# Designing a minibinder for a NUDIX domain protein

The target is a NUDIX domain-containing protein from Oxalobacteraceae.

Target sequence: MQQISCGTLVVNSARQLLLCHVTGTASWDIPKGLQDEGETPLQAARRELFEEAGLDFDAGRFEDLGEFTYRPNKQLHLFKVEVGDELCSLDHLRCTSFFPHQRTGEPTPEADGFRWASREELSSLCWPRMASRLLSMEW

Starting binder: QDFTAEDVLNQLMDGEEGLMEKLAPFSGVFAQLAAEGTTDPADIRAALEQLSPEELNEIMRRMDKIQ

A model of the two together, with the target as the first chain:
């Protein structure tokens, strides 16, 4: 089955990307997730941005960057939001998407950290395939 | 949309090395498979076929976020 994952490049005035720490791993990723039935890619990207980082930008702020093959059966549809300096501190960002911890049953956020990352940092922070995708494009 | 055991297996086989161990904290089936050292796709498929559509959908969503 083909999957479409929809994500958002949140870009500050220093051309850094907002990354979310993927809970339980060593890696960071852009806010993204699978498109639900009946969603447009923009609806999915906005929902995931809100769920993972607590950010709710108007739909008009999202620039459609296109859809790219990520894996043989998975597409990645990306948007960009330029935030300039309006998001200097990340202390108020919160993930409200939870999964139950397998051992304890405790609600565990899917993202448990946030940071700005430069292009030069992407290869060390992100999954190799995601870093390659992000470095192949201008943002 | 409901994912199948085959969908999960295909993404698991196409995914990053060690993906099953990364899923173990989030899913009892992967915790058990990892503990047993199960690597045969047929055995993994059989385990996944015991899961509900809701469980399979959640696994697919989690795999999307960790690779």
């Amino acid at each position: 089955m083909q999957q479409i994952s929809c994500g958002t490049l949140v870009v500050n005035s220093a051309r850094q990307l907002l990354l979310c720490h993927v809970t339980g791993t060593a890696s960071w990723d852009i806010p993204k997730g699978l498109q639900d039935e009946g969603e447009t890619p923009l609806q999915a990207a906005r929902r995931e941005l809100f769920e993972e980082a607590g950010l709710d930008f108007d739909a008009g702020r999202f620039e459609d960057l296109g859809e790219f093959t990520y894996r043989p059966n998975k597409q990645l549809h990306l948007f960009k939001v330029e935030v300039g300096d309006e998001l200097c501190s990340l202390d108020h960002l919160r993930c409200t998407s939870f999964f139950p911890h397998q051992r304890t049953g405790e609600p565990t956020p899917e993202a448990d950290g946030f940071r700005w990352a430069s292009r030069e940092e992407l290869s060390s922070l992100c999954w190799p395939r995601m870093a390659s995708r992000l470095l192949s494009m201008e943002w | 949309q409901d994912f199948t055991a085959e969908d999960v297996l295909n993404q698991l086989m196409d995914g990053e090395e060690g993906l099953m161990e990364k899923l173990a904290p989030f899913s009892g089936v992967f915790a058990q498979l990892a503990a047993e050292g199960t690597t045969d796709p047929a055995d993994i498929r059989a385990a996944l076929e015991q899961l509900s559509p809701e469980e399979l959908n959640e696994i697919m969503r989690r795999m999307d976020k960790i690779q």

All structures and outcomes here come from computational predictions of the interface, not from measurements.

## Helix 2, helix 5 and the loops

Q: Does S27N gain or lose affinity relative to the starting binder?

A: Neither, by prediction, so the starting binder remains the parent sequence, the best design so far and the basis for the next trial. Serine and asparagine at this loop position both merely graze target Q102.

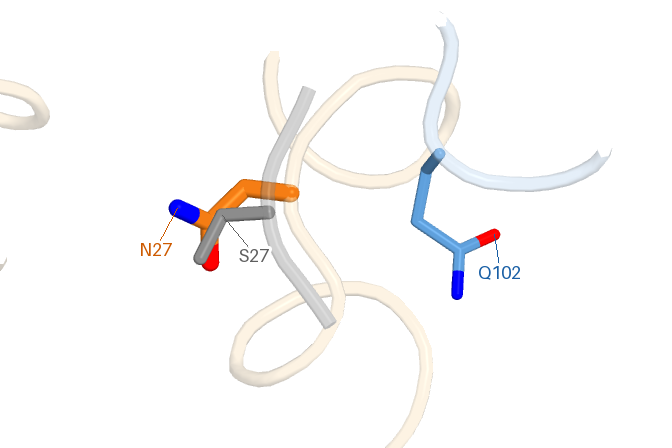
S27N beside target Q102, with the old side chain gray, the new one orange and target residues blue. Only one of the repeated predictions is pictured each time, with dashes for its possible hydrogen bonds; the text follows the consensus of the predictions, so the two can differ.

Q: What happens to binding with Q1I and D64Y?

A: Predicted binding gets far weaker. Binder Q1 normally contacts target M1 and E37. In helix 5, D64 hydrogen-bonds to target S5 and K32, rests against G33 and L34, and forms a salt bridge with K74. With both mutations, the binder cannot be placed reliably.

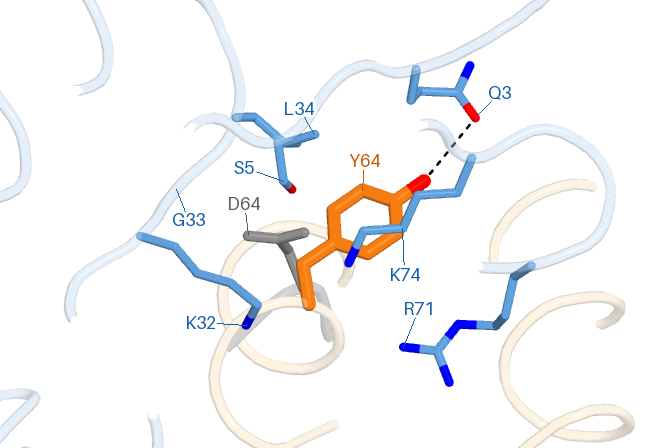
D64Y among target S5, K32, G33, L34 and K74.

Q: Does D64L make the binder bind better?

A: No, it is predicted to bind far worse. This mutation alone leaves the binding arrangement uncertain. Leucine is near aspartate in size but cannot pair with target S5 or K74, suggesting that the site needs the carboxylate, which tyrosine also lacks.

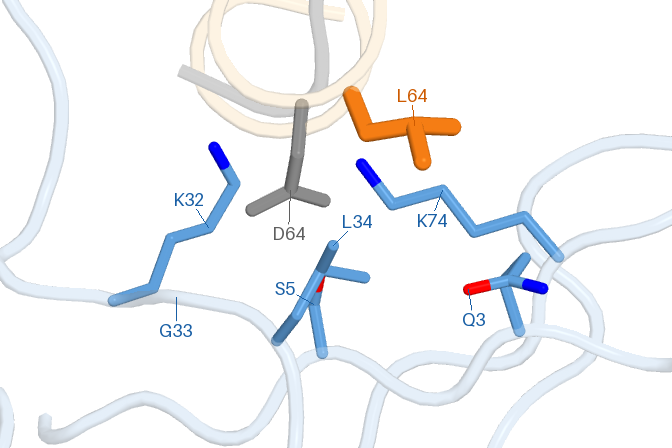
D64L among target S5, K32, G33, L34 and K74.

Q: Does E16F with Q67L enhance affinity over the parent sequence?

A: No, predicted affinity is diminished. Both new loop residues lie against target W127, and the backbone of L67 bonds to target K32 and Y70. However, target R71 loses its salt bridge from E16 and its hydrogen bond from Q67, which the new contacts apparently do not repay.

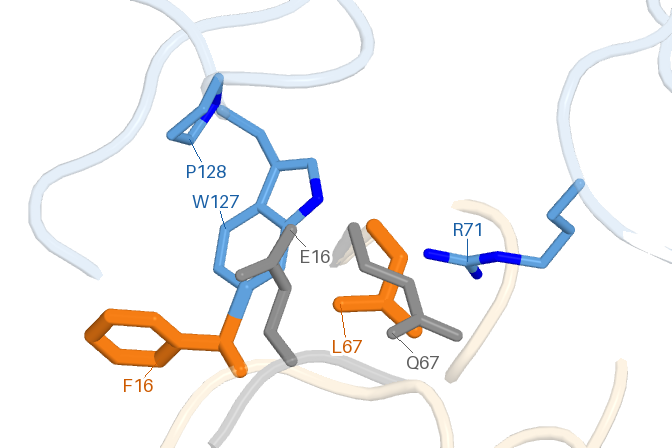
Q67L and E16F near target R71, W127 and P128.

Q: Is affinity gained or lost with D2N and P25N?

A: The prediction is a gain, and both mutations join the parent sequence. Binder position 2 hardly engages the target either way, while position 25, in helix 2, loses a backbone hydrogen bond to target Q102. The benefit may be indirect, as binder Q11 and D14 now bond to the backbone of target N73.

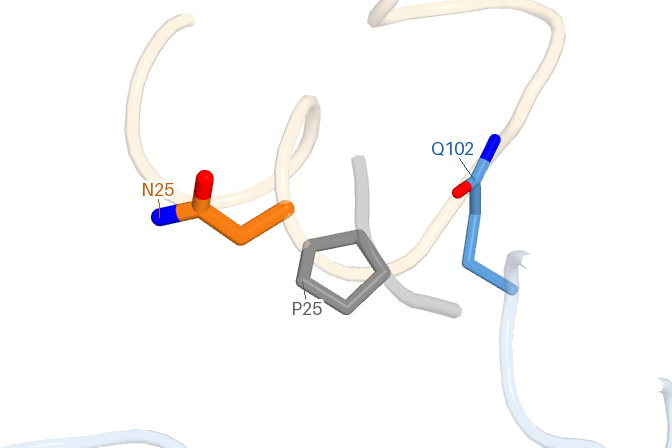
P25N beside target Q102.

## Helix 1, the amino terminus and the target's acidic patch

Q: How does binding respond to Q11T and G15A?

A: It is predicted to improve, and both are kept. In helix 1, the shorter T11 hydrogen-bonds to target Q3 instead of N73, while A15, like glycine, only brushes target R71. Nearby, binder D14 and E16 gain hydrogen bonds with target R129, and E16 meets target W127. Either mutation could be responsible.

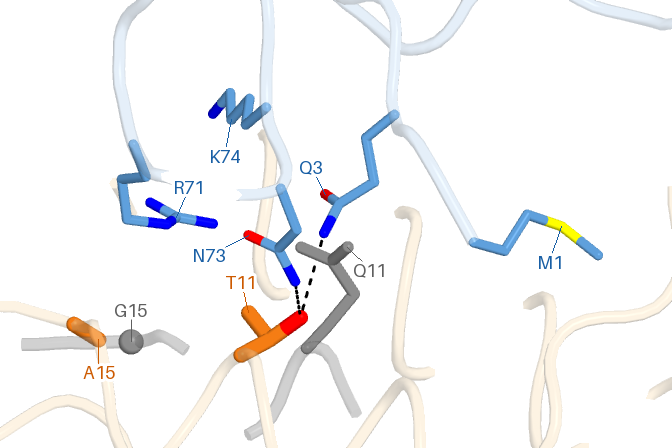
Q11T and G15A near target Q3, R71 and N73.

Q: Do R62E and K65E help the binder hold the target?

A: No, predicted binding is far worse, and no dependable complex emerges. In the parent sequence, R62 only skims target E110, but K65 forms salt bridges with target E48, E52 and E110. Reversing these helix 5 charges probably turns attraction into repulsion.

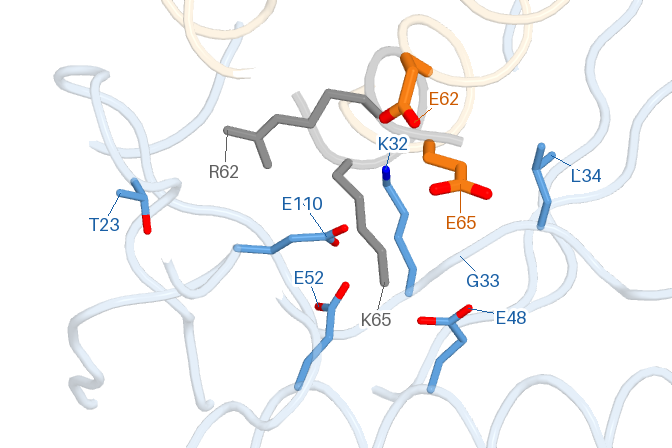
K65E and R62E near target K32, E48, E52 and E110.

Q: Does the F3I variant show enhanced affinity?

A: No, modelled affinity is greatly diminished. Binder F3 nestles against target M1, Q3 and L34, whereas isoleucine scarcely reaches M1 and Q3. Hydrogen bonds from binder D7 and T11 also vanish, so the broad ring in this loop may steady helix 1.

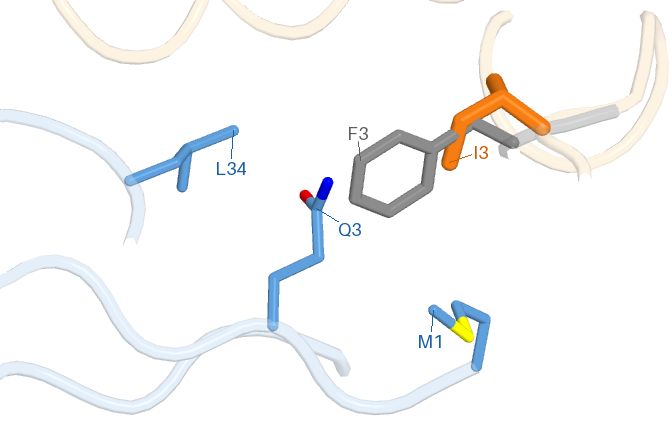
F3I beside target M1, Q3 and L34.

Q: Would Q1E with D7E gain or lose affinity?

A: It is expected to lose affinity. Binder E1 engages target M1 and E37 more closely than glutamine does, and E7 keeps aspartate's packing and hydrogen bond with target M1. These contacts do not explain the loss.

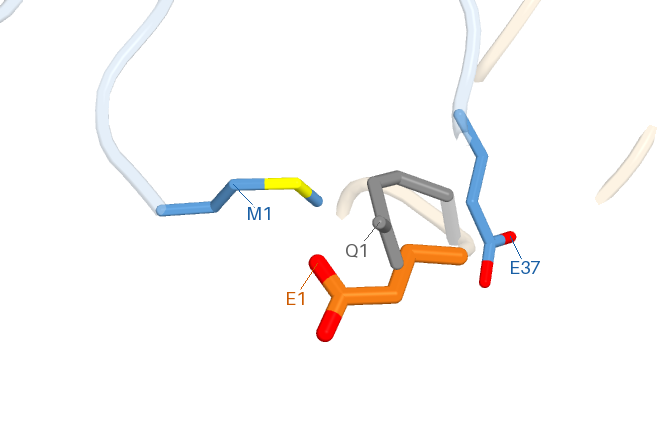
Q1E beside target M1 and E37.

## The binder's middle helices

Q: What happens if we go with N25S and L33A?

A: Predicted binding is roughly unchanged, so neither is kept. In the current parent sequence, N25 has a backbone bond to target Q102; serine retains it and adds contact with target H101. Position 33, in helix 3, makes no lasting target contact as either residue.

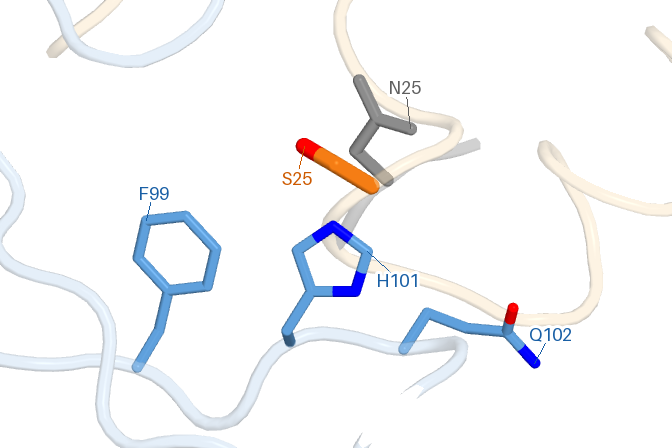
N25S near target F99, H101 and Q102.

Q: Does K22D strengthen binding?

A: Yes, computed binding goes up, and D22 is carried forward. Either residue sits against target T25, but with aspartate, binder N25 bonds to the backbone of target G24 and binder F26 meets target T23 and T25. Helix 2 seems to settle better against this loop, although contacts with target Q102 are lost.

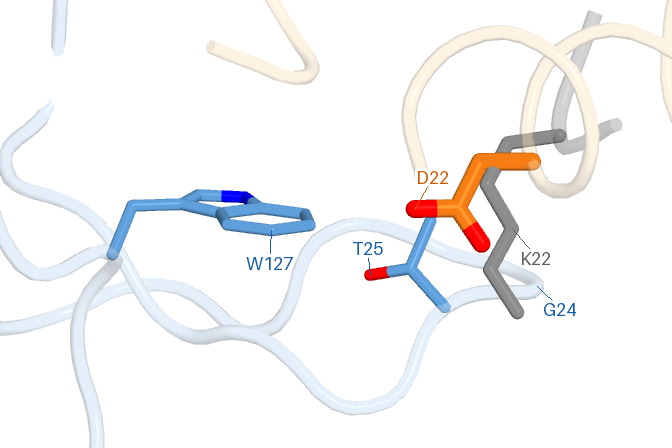
K22D near target G24, T25 and W127.

## The target surfaces around W127 and L34

Q: Is affinity enhanced by D14W and Q67F?

A: No, it is predicted to fall. Binder W14 spreads over target R71, P72 and R129 but loses D14's backbone bond to R129. The terminal F67 touches target R71 and W127 but gives up backbone bonds to R71 and K74. Ring packing seems a poor exchange for these hydrogen bonds.

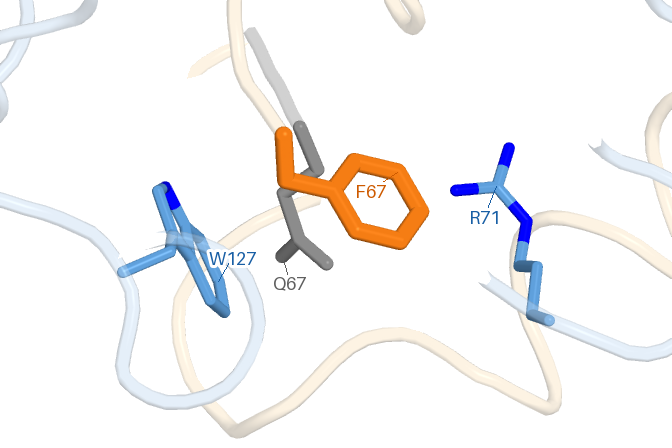
Q67F beside target R71 and W127.

Q: Do F3Y and E16L raise or lower affinity relative to the parent sequence?

A: They lower predicted affinity sharply. Binder Y3 keeps target M1 and L34 but loses Q3. Binder E16 lies along target W127, P128 and R129 and bonds to the R129 backbone, while leucine hardly reaches that patch. Either loss could contribute.

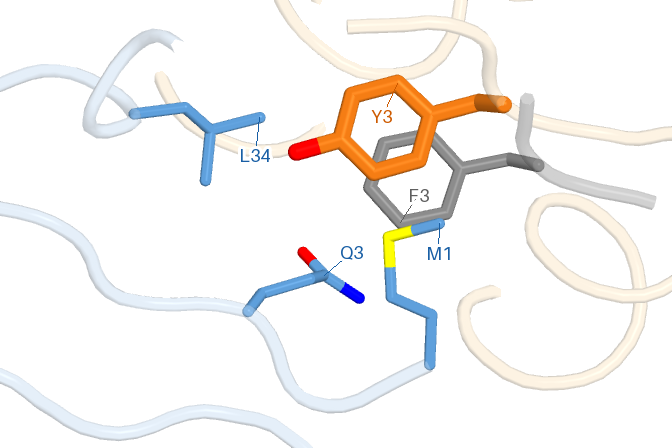
F3Y beside target M1, Q3 and L34.

Q: What do D14P and E16Q do to binding?

A: Modelled binding becomes much weaker. Binder P14 loses aspartate's contact with target P72, and Q16 still touches target W127 and P128, but neither hydrogen-bonds to target R129. Proline may also distort the end of helix 1.

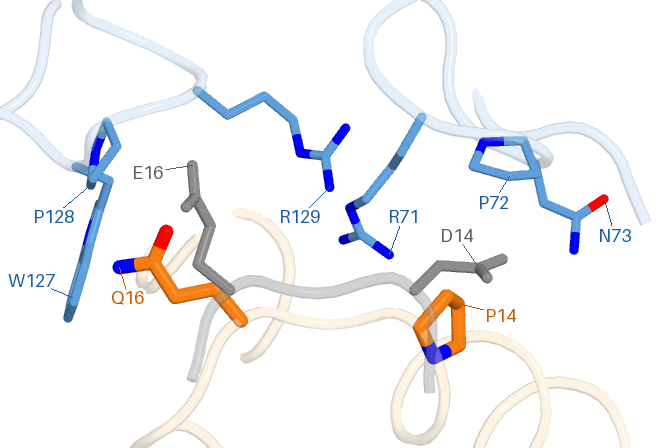
E16Q and D14P near target P72, W127, P128 and R129.

Q: Does the binder bind better with F3R and E17R?

A: No, it is predicted to bind far worse. Binder position 17 only grazes target W127 either way. Binder R3 keeps target M1 but loses Q3 and L34, and binder T11 loses its bond to Q3. A flexible, charged side chain appears to be a poor substitute for the phenyl ring.

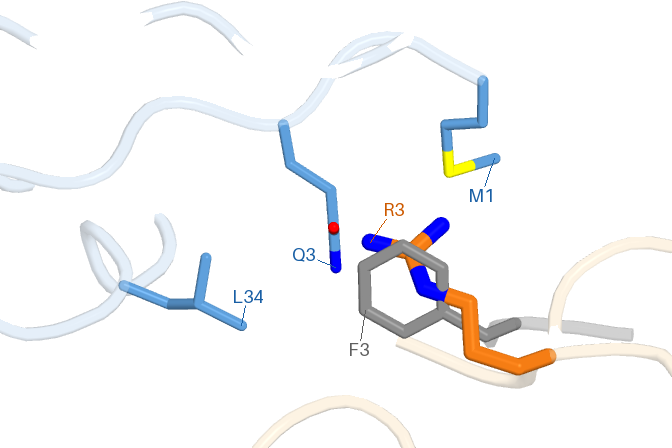
F3R beside target M1, Q3 and L34.

Q: Does N25M with Q67W show enhanced affinity?

A: No, computed affinity is much diminished. Binder M25 trades asparagine's bond to target G24 for packing against G24, F99 and H101 and a backbone bond to Q102. Binder W67 touches target R71 and W127 but loses backbone bonds to Y70 and R71, perhaps because its bulk displaces the chain end.

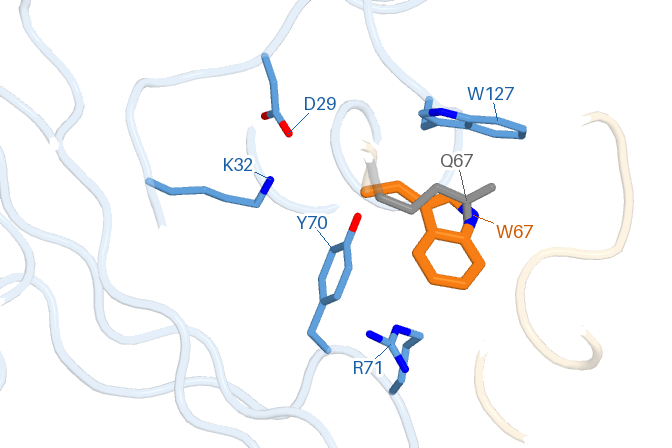
Q67W near target Y70, R71 and W127.

Q: Does the variant with D14Y and D22Y gain or lose affinity?

A: It loses a great deal of predicted affinity. Both tyrosines preserve the aspartates' contacts, Y14 with target P72 and R129, and Y22 with target T25. However, binder N25 and F26 lose their hold on target T23 through T25. Added bulk or lost negative charge may be the cause.

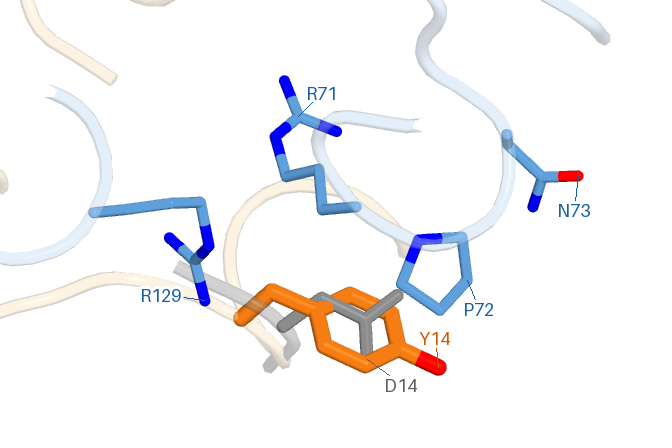
D14Y near target R71, P72, N73 and R129.

Q: What happens to binding with E16H and E58A?

A: It is predicted to improve, and both are kept. Binder H16 preserves glutamate's packing along target W127, P128 and R129 and its bond to the R129 backbone. Position 58, in helix 5, has no stable contact before or after, but E58 lies near target E110 in the starting complex, so alanine may ease repulsion. The trial does not separate the mutations' effects.

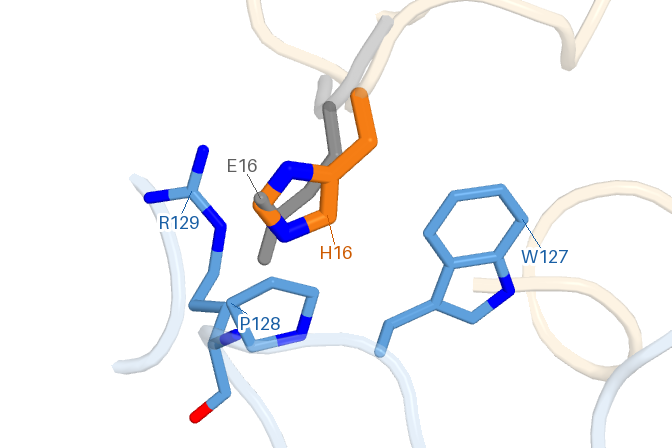
E16H beside target W127, P128 and R129.

## The whole interface

The best design carries D2N, Q11T, G15A, E16H, K22D, P25N and E58A, and is predicted to bind far better than the starting binder, with a confidently modelled interface.

Final binder: QNFTAEDVLNTLMDAHEGLMEDLANFSGVFAQLAAEGTTDPADIRAALEQLSPEELNAIMRRMDKIQ

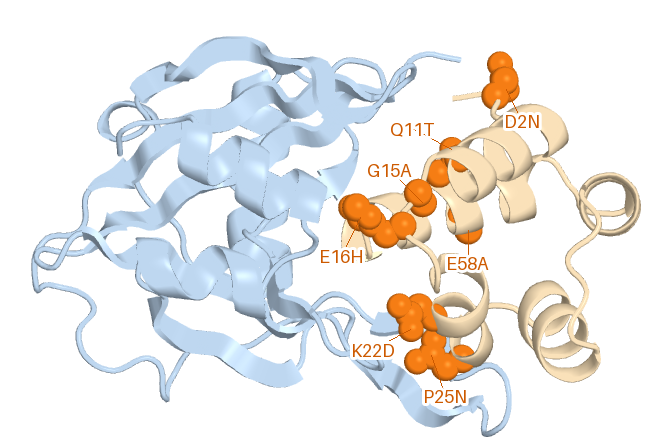
The final complex, with the target pale blue, the binder pale orange and side chains that differ from the start as orange spheres.

The predictions favor complementary charges on binder helix 5: aspartate at 64 for target S5 and K74, and lysine at 65 for target E48 and E52, with arginine at 62 near target E110. They favor phenylalanine at 3 against target M1, Q3 and L34, supported by short hydrogen-bonding residues at 7 and 11. Aspartate at 22 suits the target loop around T25.

On the less direct evidence of paired mutations, they also favor aspartate at 14 and histidine at 16, both bonding to target R129, and glutamine at 67 beside target Y70 and R71. They argue against replacing binder F3 or D64, making 62 and 65 acidic, or trading the polar residues at 14, 16 and 67 for large hydrophobic ones.